# Substitutions in a minibinder against phasin

The starting design is a 68-residue minibinder that, as modelled, lays two helices against a largely helical surface of its target, a phasin from Alphaproteobacteria. All structures and binding effects described here come from computation rather than measurement.

Target sequence: MSEAIDTSLSKSRSKAAAQPAAFEMPKFELPNFEIPKMEIPAAFREIAEKSVSQAKETYEKMKSAAEEATDVLEDTYAAASKGASDYGLKVIEAARANTNAAFDFATQLMTVKSLSEMVELSTAHTRKQFEALATQSKELAAIAQKVATDSAEPVKESFGKVFKKVA

Starting binder sequence: SPSPPPSPPEEFFELLEDVEDEYEEFFELGGPIGLLARFNFEFEKIILIFVFLIKYPDDDDFLEFFSQ

A model of the two together, with the target as the first chain:
């Protein structure tokens, strides 16, 4: 027997705590409703009860499917939101690093004694910034790829479950 | 016949052109990297213009002094 005891207690606790707004069930007051003396055959009652049971079962299946779809959307949104934040932070970090490099460059330029020195320092700085931009481009692309991968994981898992049920 | 060396204003404008050429590859990429590259180029250009004006005034006296 390989039953795994899940840590579903957190969900159960949420459900167990969820009904302080418990709607007062209307007390069932049977109206003084006299059913016509015509009796409902037991066969009709059995069919009705079975239909109610099947409707309830269908409702539970639809509810479970809707809950699973909602979970997938929540996971997809969380991954996309984190990815957009990581991407934006990386852009800001790159802008800061590039700006700091520009100020360092300005400081060096204030010490040059010839236009030839200015050209040399500027050429070196420009090549350094070219390499920095190439690195920054790769880093941003990697974050974008990771976001795409992380956002696809919840959908892929749900699709796999659906595909497995159909097969 | 050999051509004279570029004058300081000509050499400076050639530098600006070379700097722009280095960044141009990234301008074409667009997006955030294109914006970062445009910012880098414009800021570097402003720095170069500012330092050039400080060290090589519009009057050619400084250029003559410097070319000793």
């Amino acid at each position: 027997m390989s039953e795994a005891i899940d840590t579903s207690l957190s969900k159960s606790r949420s459900k167990a705590a969820a009904q302080p707004a418990a709607f007062e069930m209307p007390k069932f007051e049977l109206p003084n409703f006299e059913i016509p003396k015509m009796e409902i055959p037991a066969a009709f009652r059995e069919i009705a009860e079975k239909s109610v049971s099947q409707a309830k079962e269908t409702y539970e299946k639809m509810k479970s499917a809707a809950e699973e779809a909602t979970d997938v959307l929540e996971d997809t949104y969380a991954a996309a939101s984190k990815g957009a934040s990581d991407y934006g932070l990386k852009v800001i970090e790159a802008a800061r690093a590039n700006t700091n490099a520009a100020f360092d460059f300005a400081t060096q330029l204030m010490t040059v004694k010839s236009l030839s020195e200015m050209v040399e320092l500027s050429t070196a700085h420009t090549r350094k910034q070219f390499e920095a931009l190439a690195t920054q481009s790769k880093e941003l692309a990697a974050i974008a790829q990771k976001v795409a991968t992380d956002s696809a994981e919840p959908v892929k898992e749900s699709f796999g479950k659906v595909f497995k049920k159909v097969a | 016949s050999p051509s004279p060396p570029p004058s300081p204003p000509e050499e400076f404008f050639e530098l600006l052109e070379d700097v722009e050429d280095e960044y141009e590859e990234f301008f074409e990429l667009g997006g955030p990297i294109g914006l970062l590259a445009r910012f880098n180029f414009e800021f570097e250009k402003i720095i170069l213009i500012f330092v050039f004006l400080i060290k090589y005034p519009d009057d050619d006296d400084f250029l003559e002094f410097f070319s000793q």

The binder's first helix follows the target from Leu115 to Ala134. Its second helix begins near target Tyr87, crosses Ala102 and Phe105, and ends by the loop formed by Val112, Lys113 and Ser114. Each trial is compared with the current lead, the best design so far, which at first is the starting design.

## Trial 1: Val51Lys

Binder Val51, in the second helix, rests against target Leu109 and Met118. What happens when it becomes lysine?

The substitution is predicted to be very harmful. No reliable bound arrangement emerges, so new contacts cannot be read. Possibly the charge finds no available partner among these nonpolar side chains. The lead is unchanged.

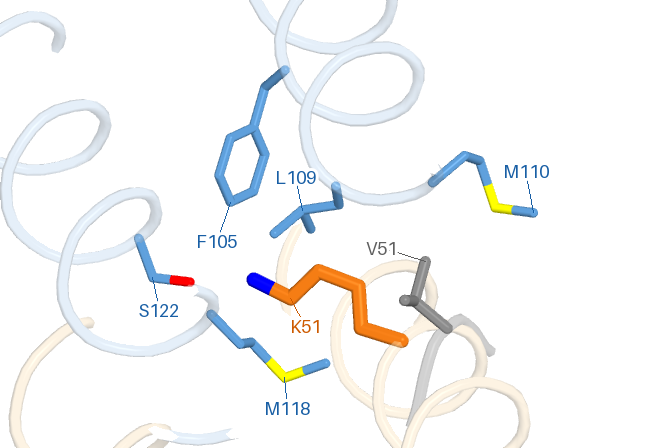
Val51Lys overlaid on the earlier pose near target Leu109 and Met118, with the old side chain gray, the new one orange and target residues blue. Throughout, dashed lines are the polar contacts of just the one model drawn; the description keeps to bonds found in a majority of the models.

## Trial 2: Glu22Phe

In the first helix, binder Glu22 lies against target Thr126. How does an aromatic ring fare there?

It is predicted to be harmless, with no real gain, and is not kept. Phe22 touches Thr126 and also target Arg127, but the extra contact apparently adds little.

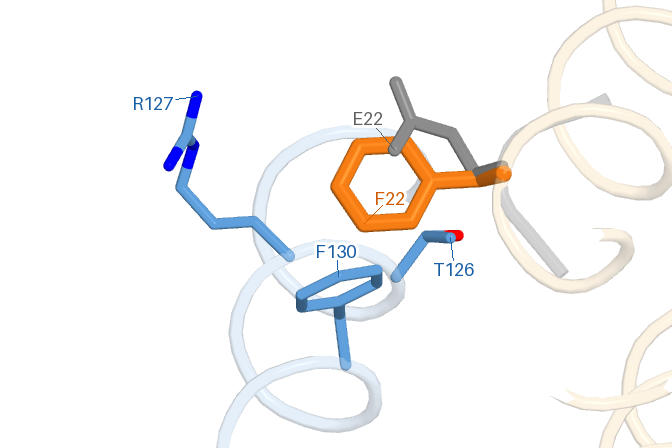
Glu22Phe by target Thr126, Arg127 and Phe130, with the old binder overlaid on the new pose.

## Trial 3: Ser3Asn + Val51Lys

Binder Ser3 lies in the N-terminal tail without lasting target contact, while Val51 meets target Leu109 and Met118. What does changing both do?

The pair is computed to be strongly unfavorable and is dropped. Again there is no dependable model of the complex. Since Val51Lys alone behaves this way, the lysine is the likely cause.

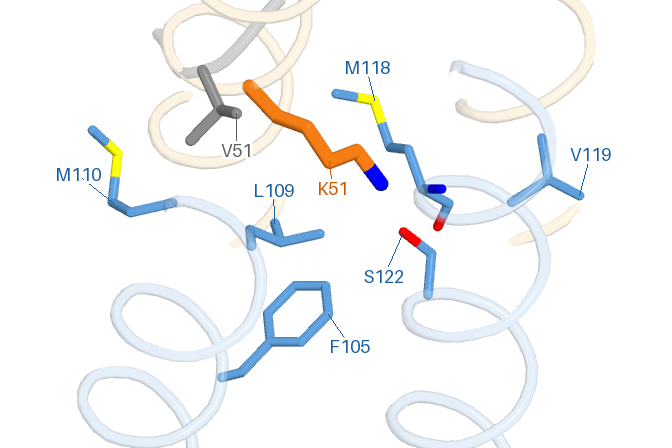
Val51Lys overlaid on the earlier pose near target Leu109, Met110 and Met118.

## Trial 4: Val19Ile + Glu22Thr

Binder Val19 only grazes target Thr126, which Glu22 contacts from the next helical turn. What follows from enlarging the first and shortening the second?

This combination is computed to be favorable and becomes the current lead. Ile19 lightly touches target Ser122 and Thr126, and Thr22 meets both Thr126 and Phe130. Elsewhere, binder Glu44 gains a hydrogen bond to target His125 and binder Leu48 reaches Leu109, while binder Glu44, Val51 and Tyr56 loosen their contacts with target Phe105, Met118 and Leu115, respectively. Compact, uncharged side chains may seat the helix better, though neither substitution can be credited alone.

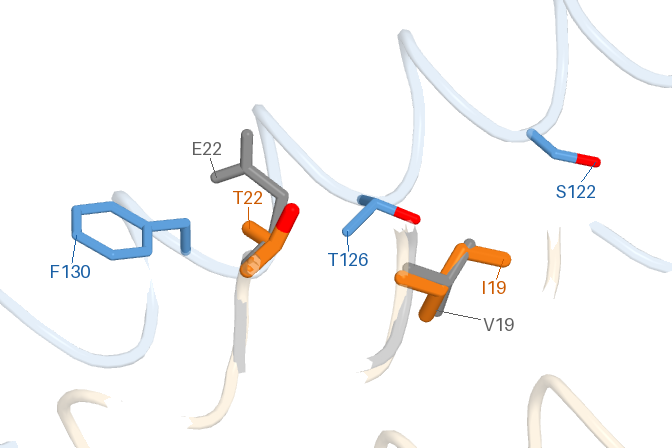
Val19Ile + Glu22Thr beside target Ser122, Thr126 and Phe130.

## Trial 5: Lys55Met

At the end of the second helix, binder Lys55 lies against target Met110 and Val112 and hydrogen-bonds to their backbone. What is the effect of methionine, whose side chain cannot donate such bonds?

Methionine is predicted to be helpful, and it joins the current lead. Met55 settles against target Ser114. Binder Val51 shifts from target Met110 back to Met118, which binder Phe52 leaves. Lysine's hydrogen bonds may not have repaid the cost of drawing its charge out of water, whereas methionine offers similar reach without that cost.

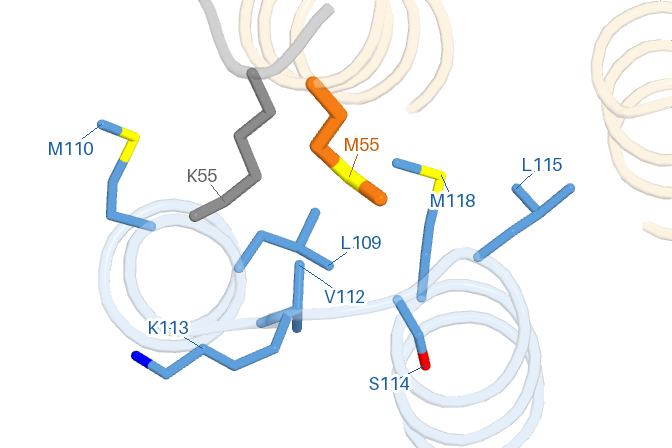
Lys55Met beside target Met110, Val112 and Ser114.

## Trial 6: Val51Lys

In the current lead, which carries Ile19, Thr22 and Met55, binder Val51 contacts target Leu109 and Met118. How does lysine fare in this setting?

Here it is predicted to be harmless, though with no advantage, so valine stays. Lys51 hydrogen-bonds to the backbone of target Leu109, Met110 and Val112 and lies against these residues and Met118. Binder Glu44 loses its bond to target His125.

Lys51 now uses backbone groups that Lys55 formerly engaged. A plausible inference is that this site accommodates one lysine, while two compete and repel each other. That would explain trials 1 and 3, although the first helix has also changed since then.

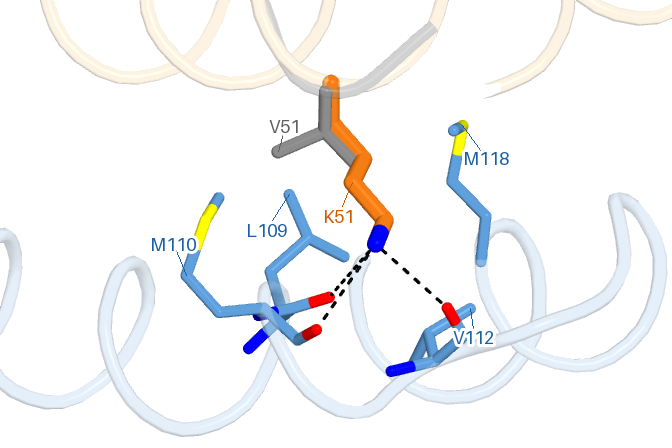
Val51Lys among target Leu109, Met110, Val112 and Met118.

## Trial 7: Tyr23Leu + Phe26Ile

Binder Tyr23 covers target Thr126, Gln129 and Leu133, and binder Phe26 covers Phe130, Leu133 and Ala134. Can aliphatic side chains stand in for these first-helix rings?

The exchange is predicted to be severely harmful and is discarded. The model no longer places the binder with any certainty. Smaller side chains probably leave the patch around target Leu133 poorly covered, but the share of each substitution is unknown.

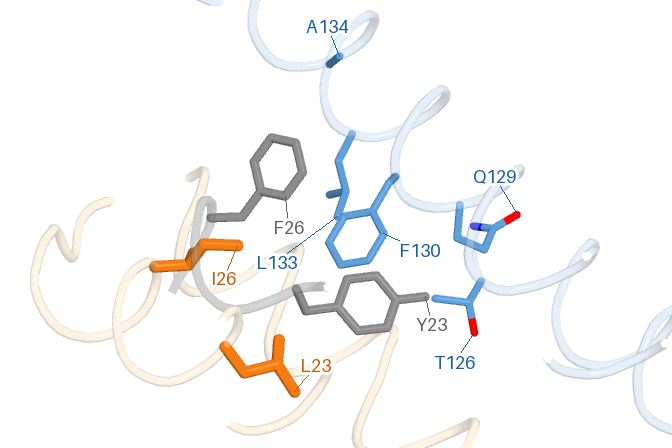
Tyr23Leu + Phe26Ile near target Gln129, Phe130 and Leu133.

## Trial 8: Pro4Ser + Val51Lys

Binder Pro4, in the tail, has no stable contact with the target, and Val51 sits on target Leu109 and Met118. What comes of replacing them together?

The computed effect is neutral, leaving the lead as it is. Ser4 stays free, and Lys51 again bonds to the backbone of target Leu109, Met110 and Val112. Binder Glu44 loses its bond to target His125, and binder Leu48 leaves Leu109. As in trial 6, the gains and losses seem to cancel.

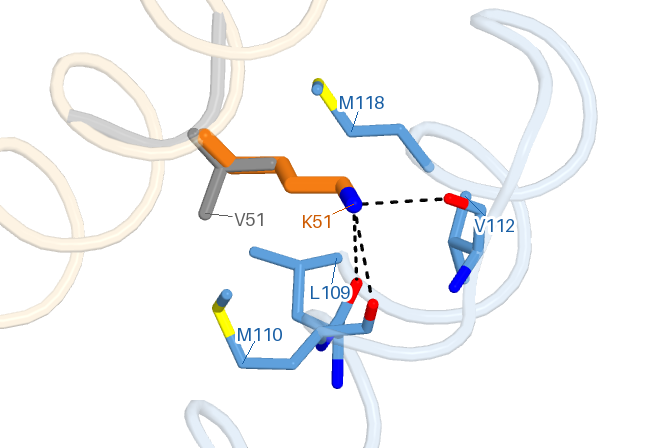
Val51Lys by target Leu109, Met110 and Val112, with the old binder overlaid on the new pose.

## Trial 9: Phe39Arg

Binder Phe39, in the second helix, just brushes target Thr99. What does a positive charge do here?

Arginine is predicted to be harmless but is not adopted. It forms no lasting target contact, and binder Phe43 slips off target Phe103. Position 39 appears too peripheral to matter much.

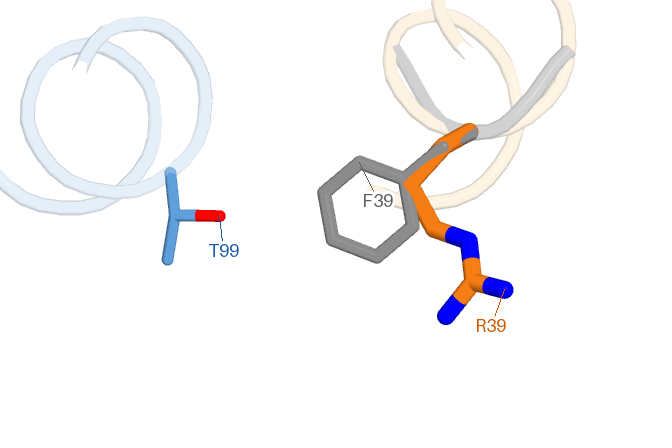
Phe39Arg near target Thr99.

## Trial 10: Phe26Leu + Tyr56Leu

Binder Phe26 rests on target Phe130, Leu133 and Ala134, while Tyr56, just past the second helix, skims target Leu115. How does leucine at both positions compare?

The result is computed to be unfavorable, so the lead stands. Leu26 retains Phe130 and Leu133 but misses Ala134. Leu56 contacts target Val112, Lys113, Ser114 and Met118, and binder Met55 reaches Met110. Near the other end of the interface, binder Glu25, Leu36 and Ala37 lose target Phe130, Ala94 and Leu133, respectively. Losing the ring at 26 may loosen that whole region, consistent with trial 7, although neither trial isolates it.

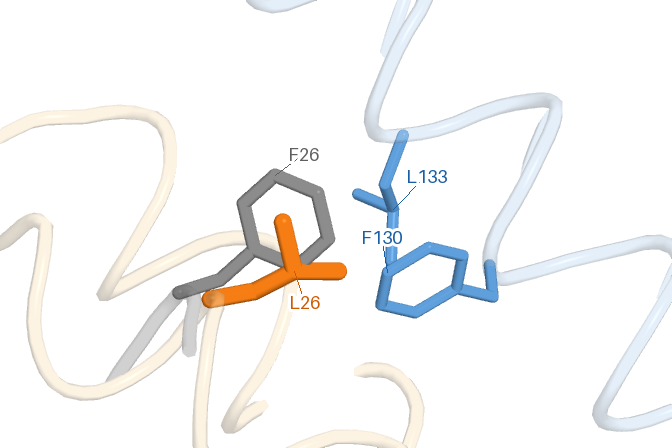
Phe26Leu by target Phe130 and Leu133, with the old binder overlaid on the new pose.

## Trial 11: Phe39Arg + Leu63Lys

Binder Phe39 makes only glancing contact with target Thr99, and Leu63, in the third helix, has no steady target partner. What happens when both become positively charged?

Together they are computed to be neutral, and neither is retained. The new side chains do not engage the target, and binder Phe43 again loses target Phe103. Both charges can probably remain in water.

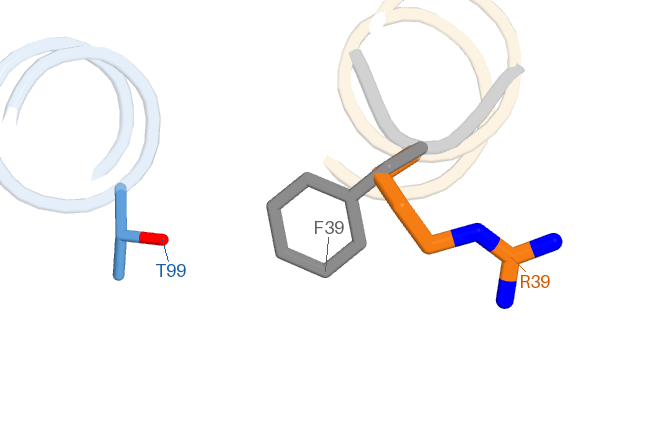
Phe39Arg beside target Thr99.

## Trial 12: Pro32Ala

At the start of the second helix, binder Pro32 touches target Tyr87 and Val91. What does alanine change?

The substitution is predicted to be harmless, without improving on the lead. Ala32 keeps Tyr87 and gives up Val91, suggesting that the latter contact contributes little.

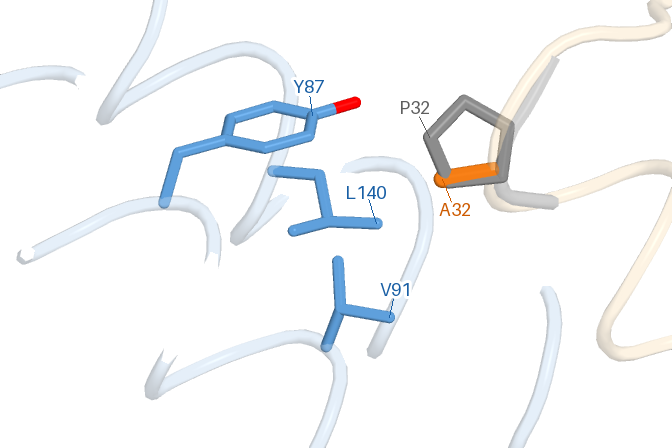
Pro32Ala near target Tyr87, Val91 and Leu140.

## Trial 13: Glu11Leu

Early in the first helix, binder Glu11 leans on target Leu115. How does a nonpolar partner for that leucine perform?

Its computed effect is negligible, and glutamate remains. Leu11 touches the same residue, while binder Glu25 loses target Phe130 and binder Leu48 loses Leu109. Glutamate's carbon chain may already supply what this position needs.

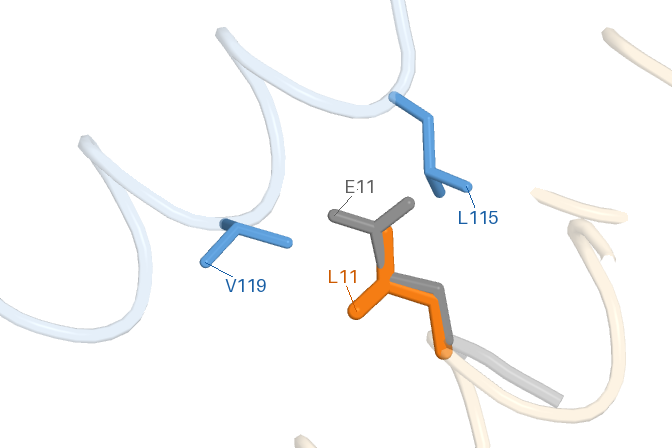
Glu11Leu beside target Leu115 and Val119.

## Trial 14: Pro32Ala + Phe39Arg

Binder Pro32 meets target Tyr87 and Val91, and Phe39 grazes target Thr99. What do these two substitutions do in combination?

They are predicted to be harmless together, as they are separately, and the lead is retained. Ala32 touches only Tyr87, and Arg39 has no persistent partner. The main interface evidently depends on neither original side chain.

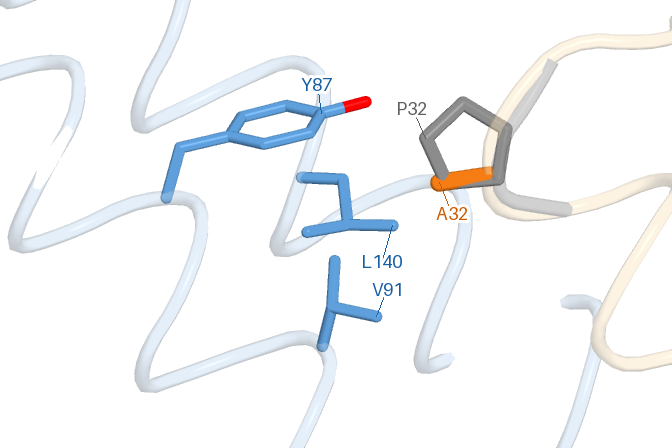
Pro32Ala by target Tyr87, Val91 and Leu140.

## Trial 15: Glu25Asp

Binder Glu25, in the first helix, lies against target Phe130. What follows from shortening it while keeping its charge?

The change is computed to be neutral and is not carried forward. Asp25 no longer holds contact with Phe130, perhaps at little cost because binder Thr22 and Phe26 also cover that ring.

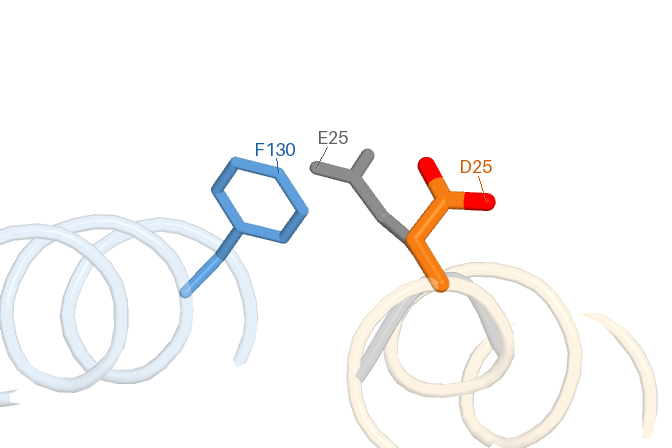
Glu25Asp near target Phe130.

## Trial 16: Glu25Gln

Glutamine preserves the length with which binder Glu25 reaches target Phe130 but removes the charge. How does it fare?

It too is predicted to be harmless, with no benefit, so Glu25 stays. Gln25 maintains the Phe130 contact. Neither charge nor length seems important here among the side chains tried.

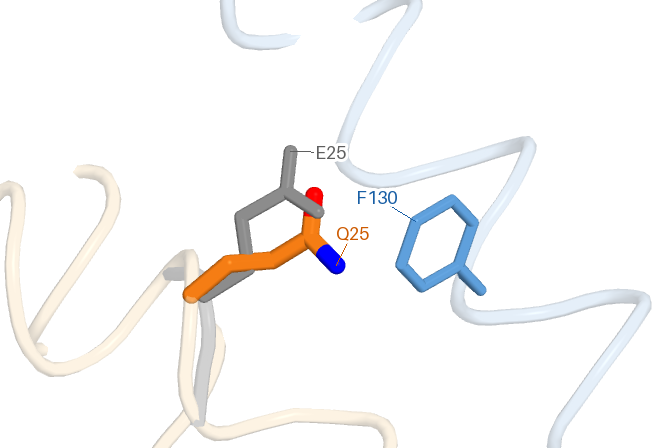
Glu25Gln beside target Phe130.

## The resulting design

The best design carries Val19Ile + Glu22Thr + Lys55Met. Together these substitutions are computed to be strongly favorable relative to the start, and the interface is modelled with confidence.

Final binder sequence: SPSPPPSPPEEFFELLEDIEDTYEEFFELGGPIGLLARFNFEFEKIILIFVFLIMYPDDDDFLEFFSQ

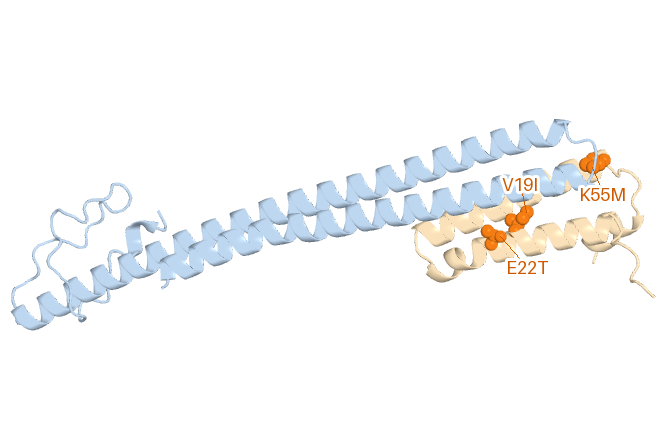
The whole final complex, with the target pale blue, the binder pale orange and the side chains that differ from the start as orange spheres.

## What this target wants from a binder

The predictions favor broad, mostly nonpolar coverage by two helices. On the binder's first helix, they favor aromatic Tyr23 and Phe26 over the patch around target Phe130 and Leu133, with the uncharged pair Ile19 and Thr22 near target Thr126. On the second, they favor neutral, flexible Met55 beside the target loop, with Val51 against target Leu109 and Met118.

Other binder residues carry the modelled interface but were never varied. Phe12, Leu15, Leu48 and Phe52 provide nonpolar contact around target Leu115 to Ser122. Ile33, Leu36, Phe43 and Ile47 extend that coverage along the second helix, and Glu44 hydrogen-bonds to target His125 and Thr126.

Binder positions 11, 25, 32, 39 and 63 tolerate the substitutions tried without predicted gain. The predictions argue against the tested pairs that replace Phe26 and another aromatic residue with smaller side chains. They also argue against lysine at 51 while 55 is still lysine, a placement that is tolerated in the later lead carrying Met55.